# Nanobody design against ribonuclease VapC

The target was ribonuclease VapC from a Trueperaceae bacterium, a member of a family best known as the toxins of toxin–antitoxin systems.

Target sequence: MNAVVDTNVLIDYLQGRDEAARELERYRVVEVSAVSAAELWAGATTEKRENVVESLLATCVVVPVDDVVAREAGWLRRTRRVRLPDAIVWATARVRGYLLVTRDEGFPADAPEVRHPYRLEP

Starting nanobody: EVKLVESGGGLVQPGGSLRLSCAASGSDISDLTAGWYRQTPGKQRDLVADIGINGRTKYGDSVKGRFTISRDNTKNTVYLQMNSLKPEDTAVYYCYGRRLLLSAYWGQGTQVTVSS

A model of the two together, with the target as the first chain:
């Protein structure tokens, strides 16, 4: 099965966290919203980090924010009162028919496609 | 278990062409970043070319413009078309496939020798 994976889990993976590695290995293909890809690139402040981000994203499907995703994101933002970046990531998962994998607990509790795979200890 | 088998290597004169093939089994090649590295004795493997699951291609600087990577999902195979071959292209070429940043799957390698 495939999943759309949010930025925070991808960052955990890049930092070498075992919890994230185990989670991502569950999926045949990891899909990434263009919003999440942009966030990874924004955090890549060295040539070494840029190379790692490029290598990771080459093994993912980066899903663009096209008209279908944008329309769904607008609906979610209006009806579920989530911030626009979250609405876009959520809409991407809904349009693709996959789980959204995220540590962000700000998504509505009645969203069955939202998966919280682990918690990090403070 | 993912298995990669290369073919198409051999001896060729400078300026010649070869096409390498890499047939995959145990996984769909379309689910992997796949491509080739090459290695000369005593050196690390260098990227020659790869193709991401989204279809984006990447080439080493020394082969750009001369080599072309492609993928045929119906044959579960990745191809490397090598044109305008030079003696410095002589190496063992390894097919490669990878999911995420996990350990790569490697073929056994095929020798390419460019010699006058």
């Amino acid at each position: 099965m495939n999943a759309v994976v949010d930025t925070n889990v991808l960052i955990d993976y890049l930092q070498g966290r075992d919890e994230a590695a185990r989670e991502l290995e569950r999926y045949r293909v990891v899909e990434v919203s263009a919003v999440s890809a942009a966030e990874l690139w924004a955090g890549a402040t060295t040539e070494k980090r840029e190379n790692v981000v490029e290598s990771l994203l080459a093994t993912c499907v980066v899903v663009p924010v096209d008209d279908v995703v944008a329309r769904e994101a607008g609906w979610l933002r209006r009806t579920r009162r989530v911030r626009l970046p979250d609405a876009i990531v959520w809409a991407t998962a809904r349009v693709r028919g996959y789980l959204l994998v995220t540590r962000d607990e700000g998504f509505p509790a009645d969203a069955p496609e939202v998966r919280h795979p682990y918690r990090l200890e403070p | 278990e993912v298995k990669l088998v290369e073919s198409g290597g051999g001896l060729v004169q400078p300026g010649g062409s070869l096409r390498l093939s890499c047939a995959a089994s145990g996984s769909d090649i379309s689910d992997l970043t796949a491509g080739w590295y090459r290695q000369t004795p005593g050196k690390q493997r260098d990227l020659v070319a790869d193709i991401g699951i989204n279809g984006r291609t990447k080439y080493g600087d020394s082969v750009k413009g001369r080599f072309t990577i492609s993928r045929d999902n119906t044959k579960n195979t990745v191809y490397l078309q090598m044109n305008s071959l030079k003696p410095e292209d002589t190496a063992v070429y390894y097919c490669y496939g990878r999911r995420l940043l996990l350990s790569a799957y490697w073929g056994q390698g095929t020798q390419v020798t460019v010699s006058s």

The site comprised helical residues (Y13, L14, L24, E25, V52 and much of E54–T59) and neighbouring loop and strand residues (Y27–V30, C60, V61). Numbering is sequential along each chain, without an antibody scheme.

All structures and binding effects here were predicted rather than measured. Each candidate carried substitutions in the binder and was compared with the template, the best design up to that point.

## 1. R99Y and L100I

Both substitutions fell in CDR3 of the starting design, which had no reliable pose to supply contacts. The pair was expected to come out behind the template. The candidate also lacked a dependable pose, leaving the result unexplained.

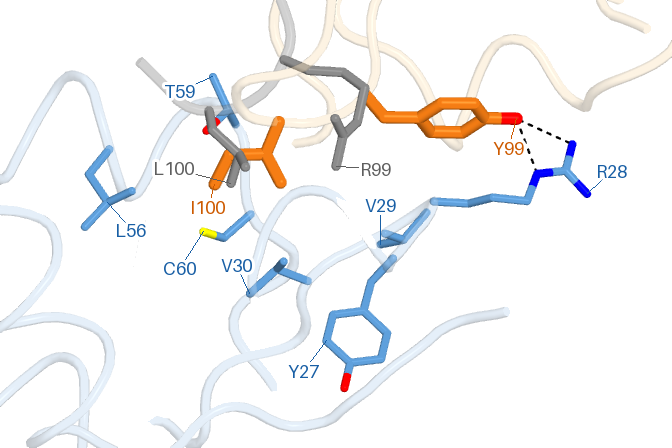
R99Y and L100I near target Y27–V30 and T59, with old side chains gray, new ones orange and target residues blue. Here and below, any dashes link polar atoms that lie close in one sampled model; the text counts only contacts that most of the models share.

## 2. D28Y and I53L

These substitutions lay in CDR1 and CDR2, where the old contacts were likewise unknown. On this prediction, they would make binding much stronger, and the candidate became the template.

A defined pose emerged. Binder L53 packed against target T59, C60 and V61 and formed a backbone-to-backbone hydrogen bond with A58, while binder Y28 only grazed target R28. The richer contacts pointed to leucine, though neither substitution was tried alone.

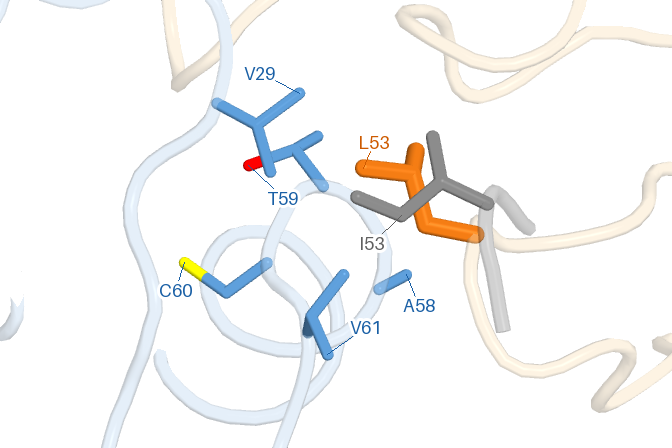
I53L beside target V29 and A58–V61.

## 3. N54S and L101I

Binder N54 in CDR2 hydrogen-bonded to the backbone of target V62. Binder L101 in CDR3 lay against target Y13, S55 and L56, its backbone hydrogen-bonding to Y13. Introducing the pair sharply lowered predicted affinity.

No reliable pose remained. Serine may have been too short, or isoleucine, which branches closer to the backbone than leucine, may have fitted poorly.

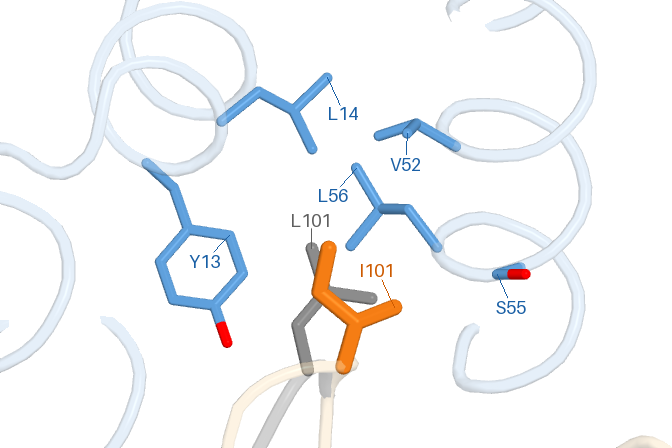
L101I among target Y13, V52, S55 and L56.

## 4. N54D and L100I

This candidate altered N54, the partner of target V62, and binder L100, which packed against target Y13, L24 and V30 and made a backbone hydrogen bond to T59. It was expected to finish far behind the template.

Its placement became uncertain. Aspartate lacks asparagine's hydrogen-bond donor and isoleucine reshapes a hydrophobic contact, so either could have been responsible.

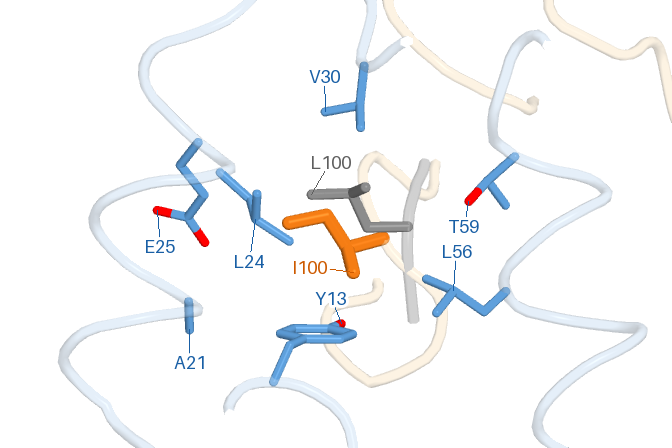
L100I near target Y13, L24, V30 and T59.

## 5. D31P and R99H

Binder D31 in CDR1 formed a salt bridge with target R28 and touched V29, while binder R99 hydrogen-bonded to the backbone of target Y27. The substitutions would make binding much weaker, according to the prediction.

The pose was lost, plausibly because proline removed the complementary charge and histidine lacked arginine's reach.

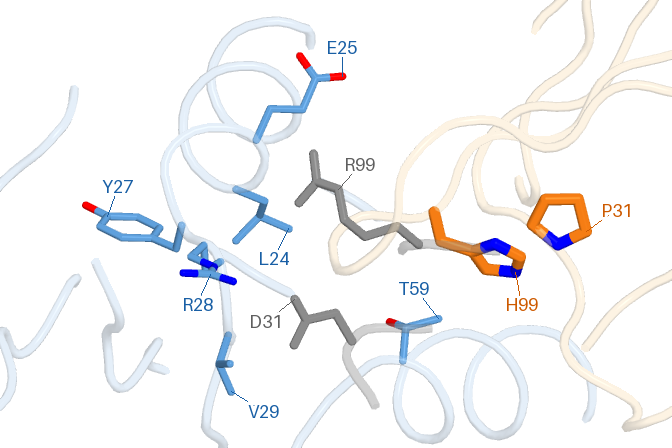
D31P and R99H beside target Y27, R28 and V29.

## 6. T33L

Binder T33 in CDR1 hydrogen-bonded to the backbone of target A58 and T59. Introducing leucine greatly raised predicted affinity, and this candidate became the template.

L33 packed against the same two residues, suggesting that nonpolar coverage was worth more here than the hydroxyl's bonds. Elsewhere, binder K58 gained a salt bridge with target E54, and binder L102 lost contact with target E25.

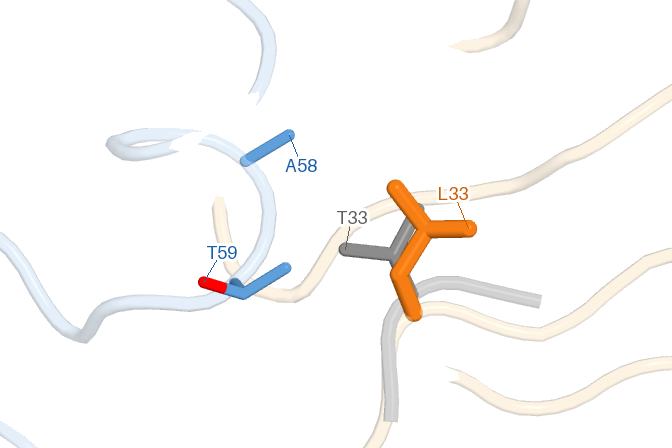
T33L against target A58 and T59.

## 7. N54E and L100N

Binder N54 now only brushed target L57, A58 and C60, while L100 still met target Y13, L24, V30 and T59. If tested, the pair was expected to trail the template by a wide margin.

The candidate could not be placed reliably. A polar amide probably suited leucine's hydrophobic surroundings poorly, although the added charge may also have mattered.

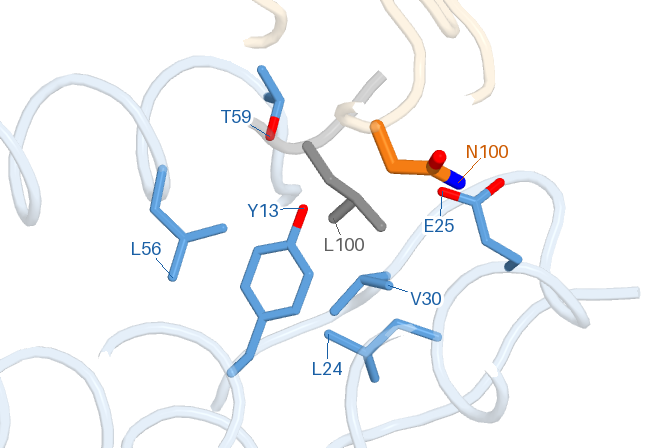
L100N laid onto the earlier pose, near target Y13, L24 and V30.

## 8. R56Y and L101F

Binder R56 in CDR2 formed a salt bridge with target E54, and L101 rested on target Y13, S55 and L56. On this prediction, the substitutions would weaken binding.

Y56 found no steady partner. F101 kept leucine's contacts and added target L14, but binder L100 lost its Y13 packing and T59 bond, and R99 lost a bond to the target L24 backbone. The missing salt bridge and a loop disturbed by the larger ring were both plausible costs.

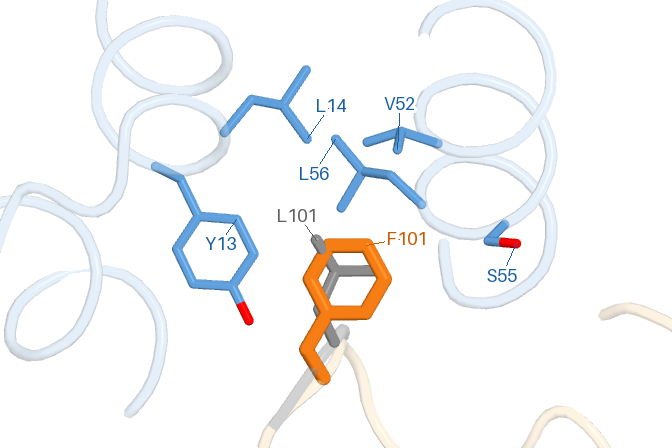
L101F among target Y13, L14, S55 and L56.

## 9. N54S and R98M

Both old residues made only glancing contact: binder N54 with target L57, A58 and C60, and R98 in CDR3 with target S55 and T59. Introducing the pair cut predicted affinity steeply.

No dependable pose survived, which such light contacts did not explain.

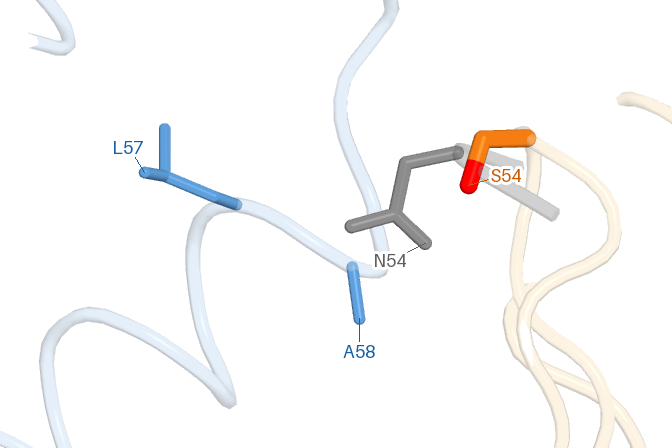
N54S laid onto the earlier pose, beside target L57 and A58.

## 10. G52A and L100G

Binder G52 in CDR2 scarcely touched target A58, while L100 packed against target Y13, L24 and V30. The candidate was expected to fall far behind the template.

A52 packed against target A58, but G100 kept only the backbone bond to T59. Binder L33 lost target T59, and R99 lost its bonds to the target L24 and Y27 backbone. Removing leucine's hydrophobic bulk was the likelier cause.

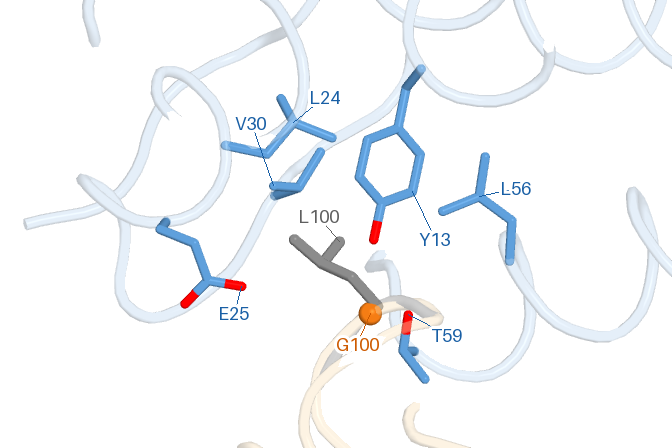
L100G near target Y13, L24, V30 and T59.

## 11. L53Q and L100E

Binder L53 covered target T59–V61 and bonded to the A58 backbone, and L100 sat against target Y13, L24 and V30. The substitutions would make modelled binding much weaker.

The pose dissolved. Both put polar groups into packed positions, probably at a desolvation cost, and the glutamate may also have been repelled by target E25.

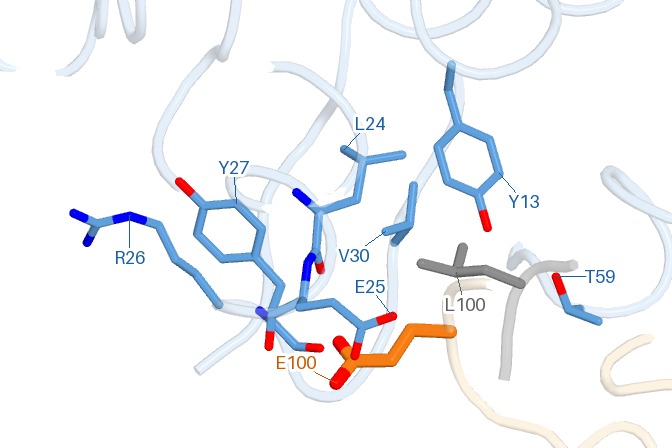
L100E laid onto the earlier pose, near target Y13, L24, E25 and V30.

## 12. G52A and S103I

Binder G52 just reached target A58, and S103 in CDR3 hydrogen-bonded to target E25. Introducing the pair raised predicted affinity, and the candidate became the template.

A52 packed against target A58 and I103 against E25, while binder L100 gained target E25 and L101 gained target V52. The added packing apparently outweighed the loss of the serine's bond and of binder-to-target contacts L33–T59, K58–E54 and R99–L24. Neither substitution could be credited alone.

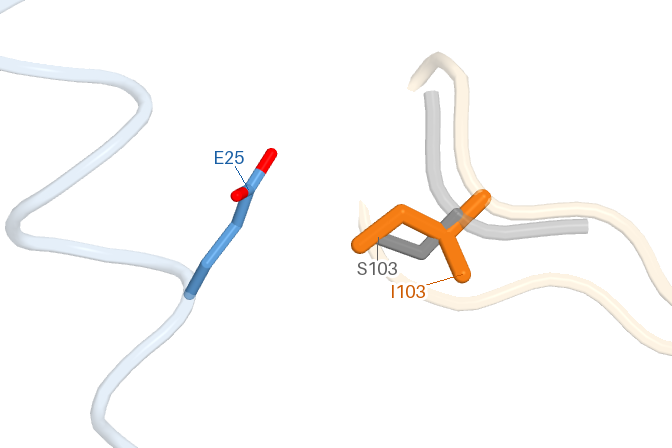
S103I beside target E25.

## 13. L33I and L100F

Binder L33 rested on target A58, and L100 now packed against target Y13, L24 and E25, still bonding to T59. The pair was expected to come out far below the template.

No trustworthy pose was found. Both replacements were hydrophobic, so shape or size probably mattered at one or both positions.

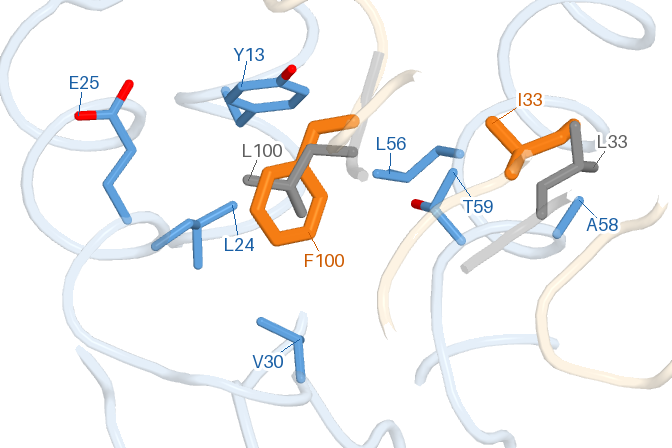
L33I and L100F near target Y13, L24, A58 and T59.

## 14. L53R and L100Y

Binder L53 lay on target T59 and C60, and L100 on target Y13, L24 and E25. On this prediction, replacing them would weaken binding severely.

The binder had no settled position. A long charged chain and a bulky ring may each have been hard to accommodate where leucine had fitted.

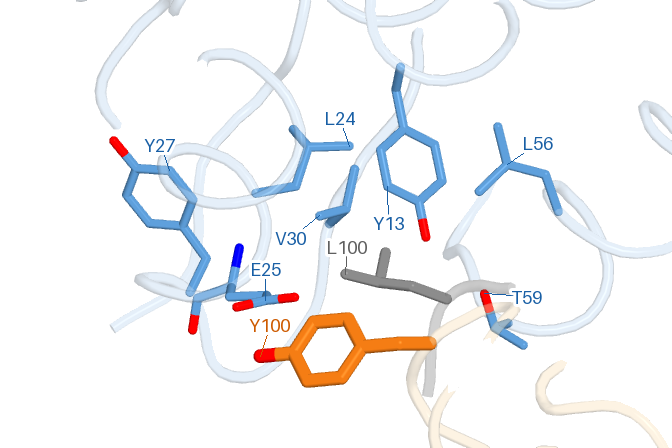
L100Y laid onto the earlier pose, near target Y13, L24 and E25.

## 15. L33T and L101V

Binder L33 touched target A58, and L101 packed against target Y13, V52, S55 and L56. Introducing threonine and valine greatly lowered predicted affinity.

The pose became unreliable. L33T reversed an earlier gain, and the shorter valine probably filled leucine's space less well.

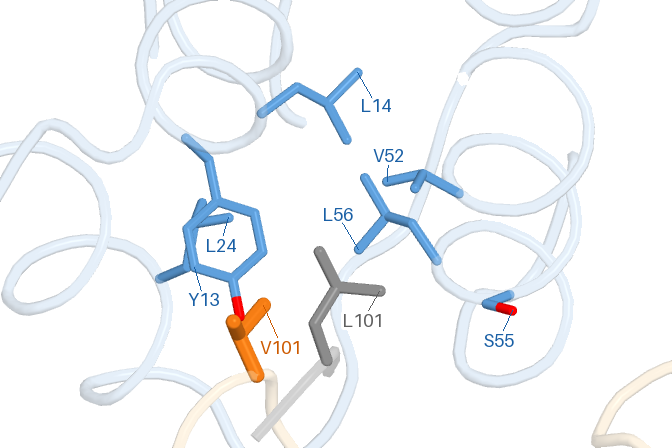
L101V laid onto the earlier pose, among target Y13, V52, S55 and L56.

## 16. L100V and L101P

These adjacent binder leucines flanked target Y13 and made backbone hydrogen bonds to target T59 and Y13, respectively. The candidate was expected to land far behind the template.

It had no clear placement. Valine offers less reach, and proline restricts the loop and lacks a backbone NH, so packing and hydrogen bonding may both have suffered.

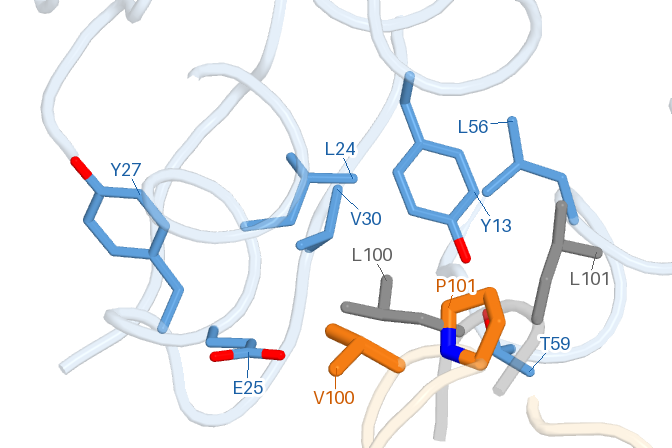
L100V and L101P near target Y13, L24, L56 and T59.

## 17. L53S

Binder L53 packed against target T59 and C60 and bonded backbone-to-backbone with A58. Serine would make binding much weaker, on this prediction.

S53 kept that bond and the T59 contact and added another bond to the A58 backbone, but lost C60. Binder L33 slipped off target A58, and R99 traded the backbone of target R28 for that of E25. This lone substitution suggested that an extra hydrogen bond could not replace leucine's packing.

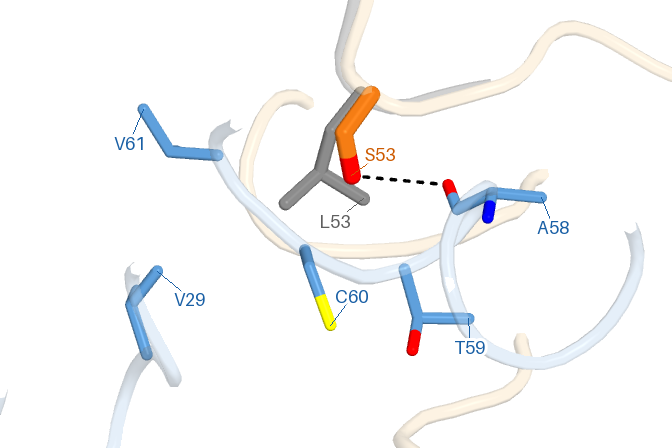
L53S beside target A58, T59 and C60.

## 18. L101G and I103S

Binder L101 engaged target Y13, V52, S55 and L56, and I103 leaned on target E25. Introducing the pair markedly lowered predicted affinity.

G101 only skimmed target Y13 and E25, and S103 had no lasting contact. Binder R98 and R99 lost bonds to target S55 and R28. Modest packing shifts at binder L33, L53 and L100 apparently could not offset the two lost hydrophobic side chains.

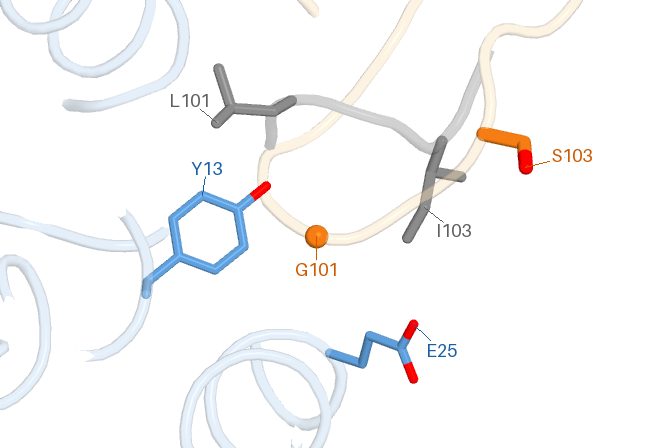
L101G and I103S near target Y13 and E25, with the old binder laid onto the new pose.

## The final design

Candidate 12 was the best overall, carrying D28Y, T33L, G52A, I53L and S103I. It had a confidently modelled interface and was predicted to bind far better than the start.

Final nanobody: EVKLVESGGGLVQPGGSLRLSCAASGSYISDLLAGWYRQTPGKQRDLVADIALNGRTKYGDSVKGRFTISRDNTKNTVYLQMNSLKPEDTAVYYCYGRRLLLIAYWGQGTQVTVSS

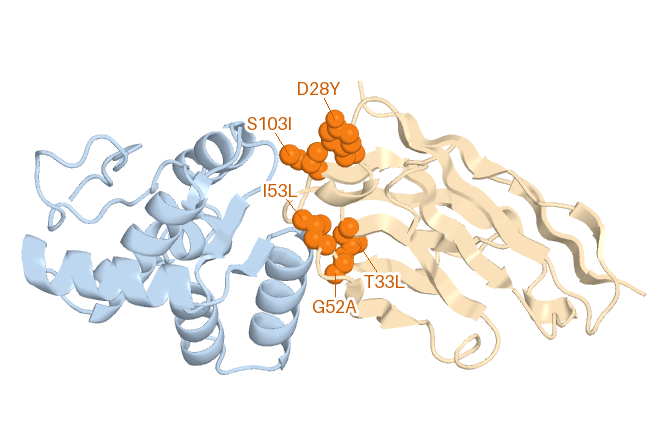
The final complex, with the target pale blue, the binder pale orange and side chains that differ from the start as orange spheres.

## What the target wants

The predictions favored two hydrophobic patches: binder L33, A52 and L53 over target A58–C60, and binder L100 and L101 around target Y13, with I103 against E25 nearby. Leucine at 33 and 53 had the most direct support, from single substitutions. Every candidate replacing L100 or L101 fared worse, though always alongside a second substitution.

The favored polar contacts were salt bridges from binder D31 to target R28 and binder R56 to target E54, plus hydrogen bonds from binder R98 and R99 to the target backbone at S55, Y27 and R28. Binder Y28 also packed against target R28.

The predictions argued against polar or very small residues at the leucine positions, against aromatic or β-branched replacements at 100 and 101, and, less directly, against disturbing N54 or those charged side chains.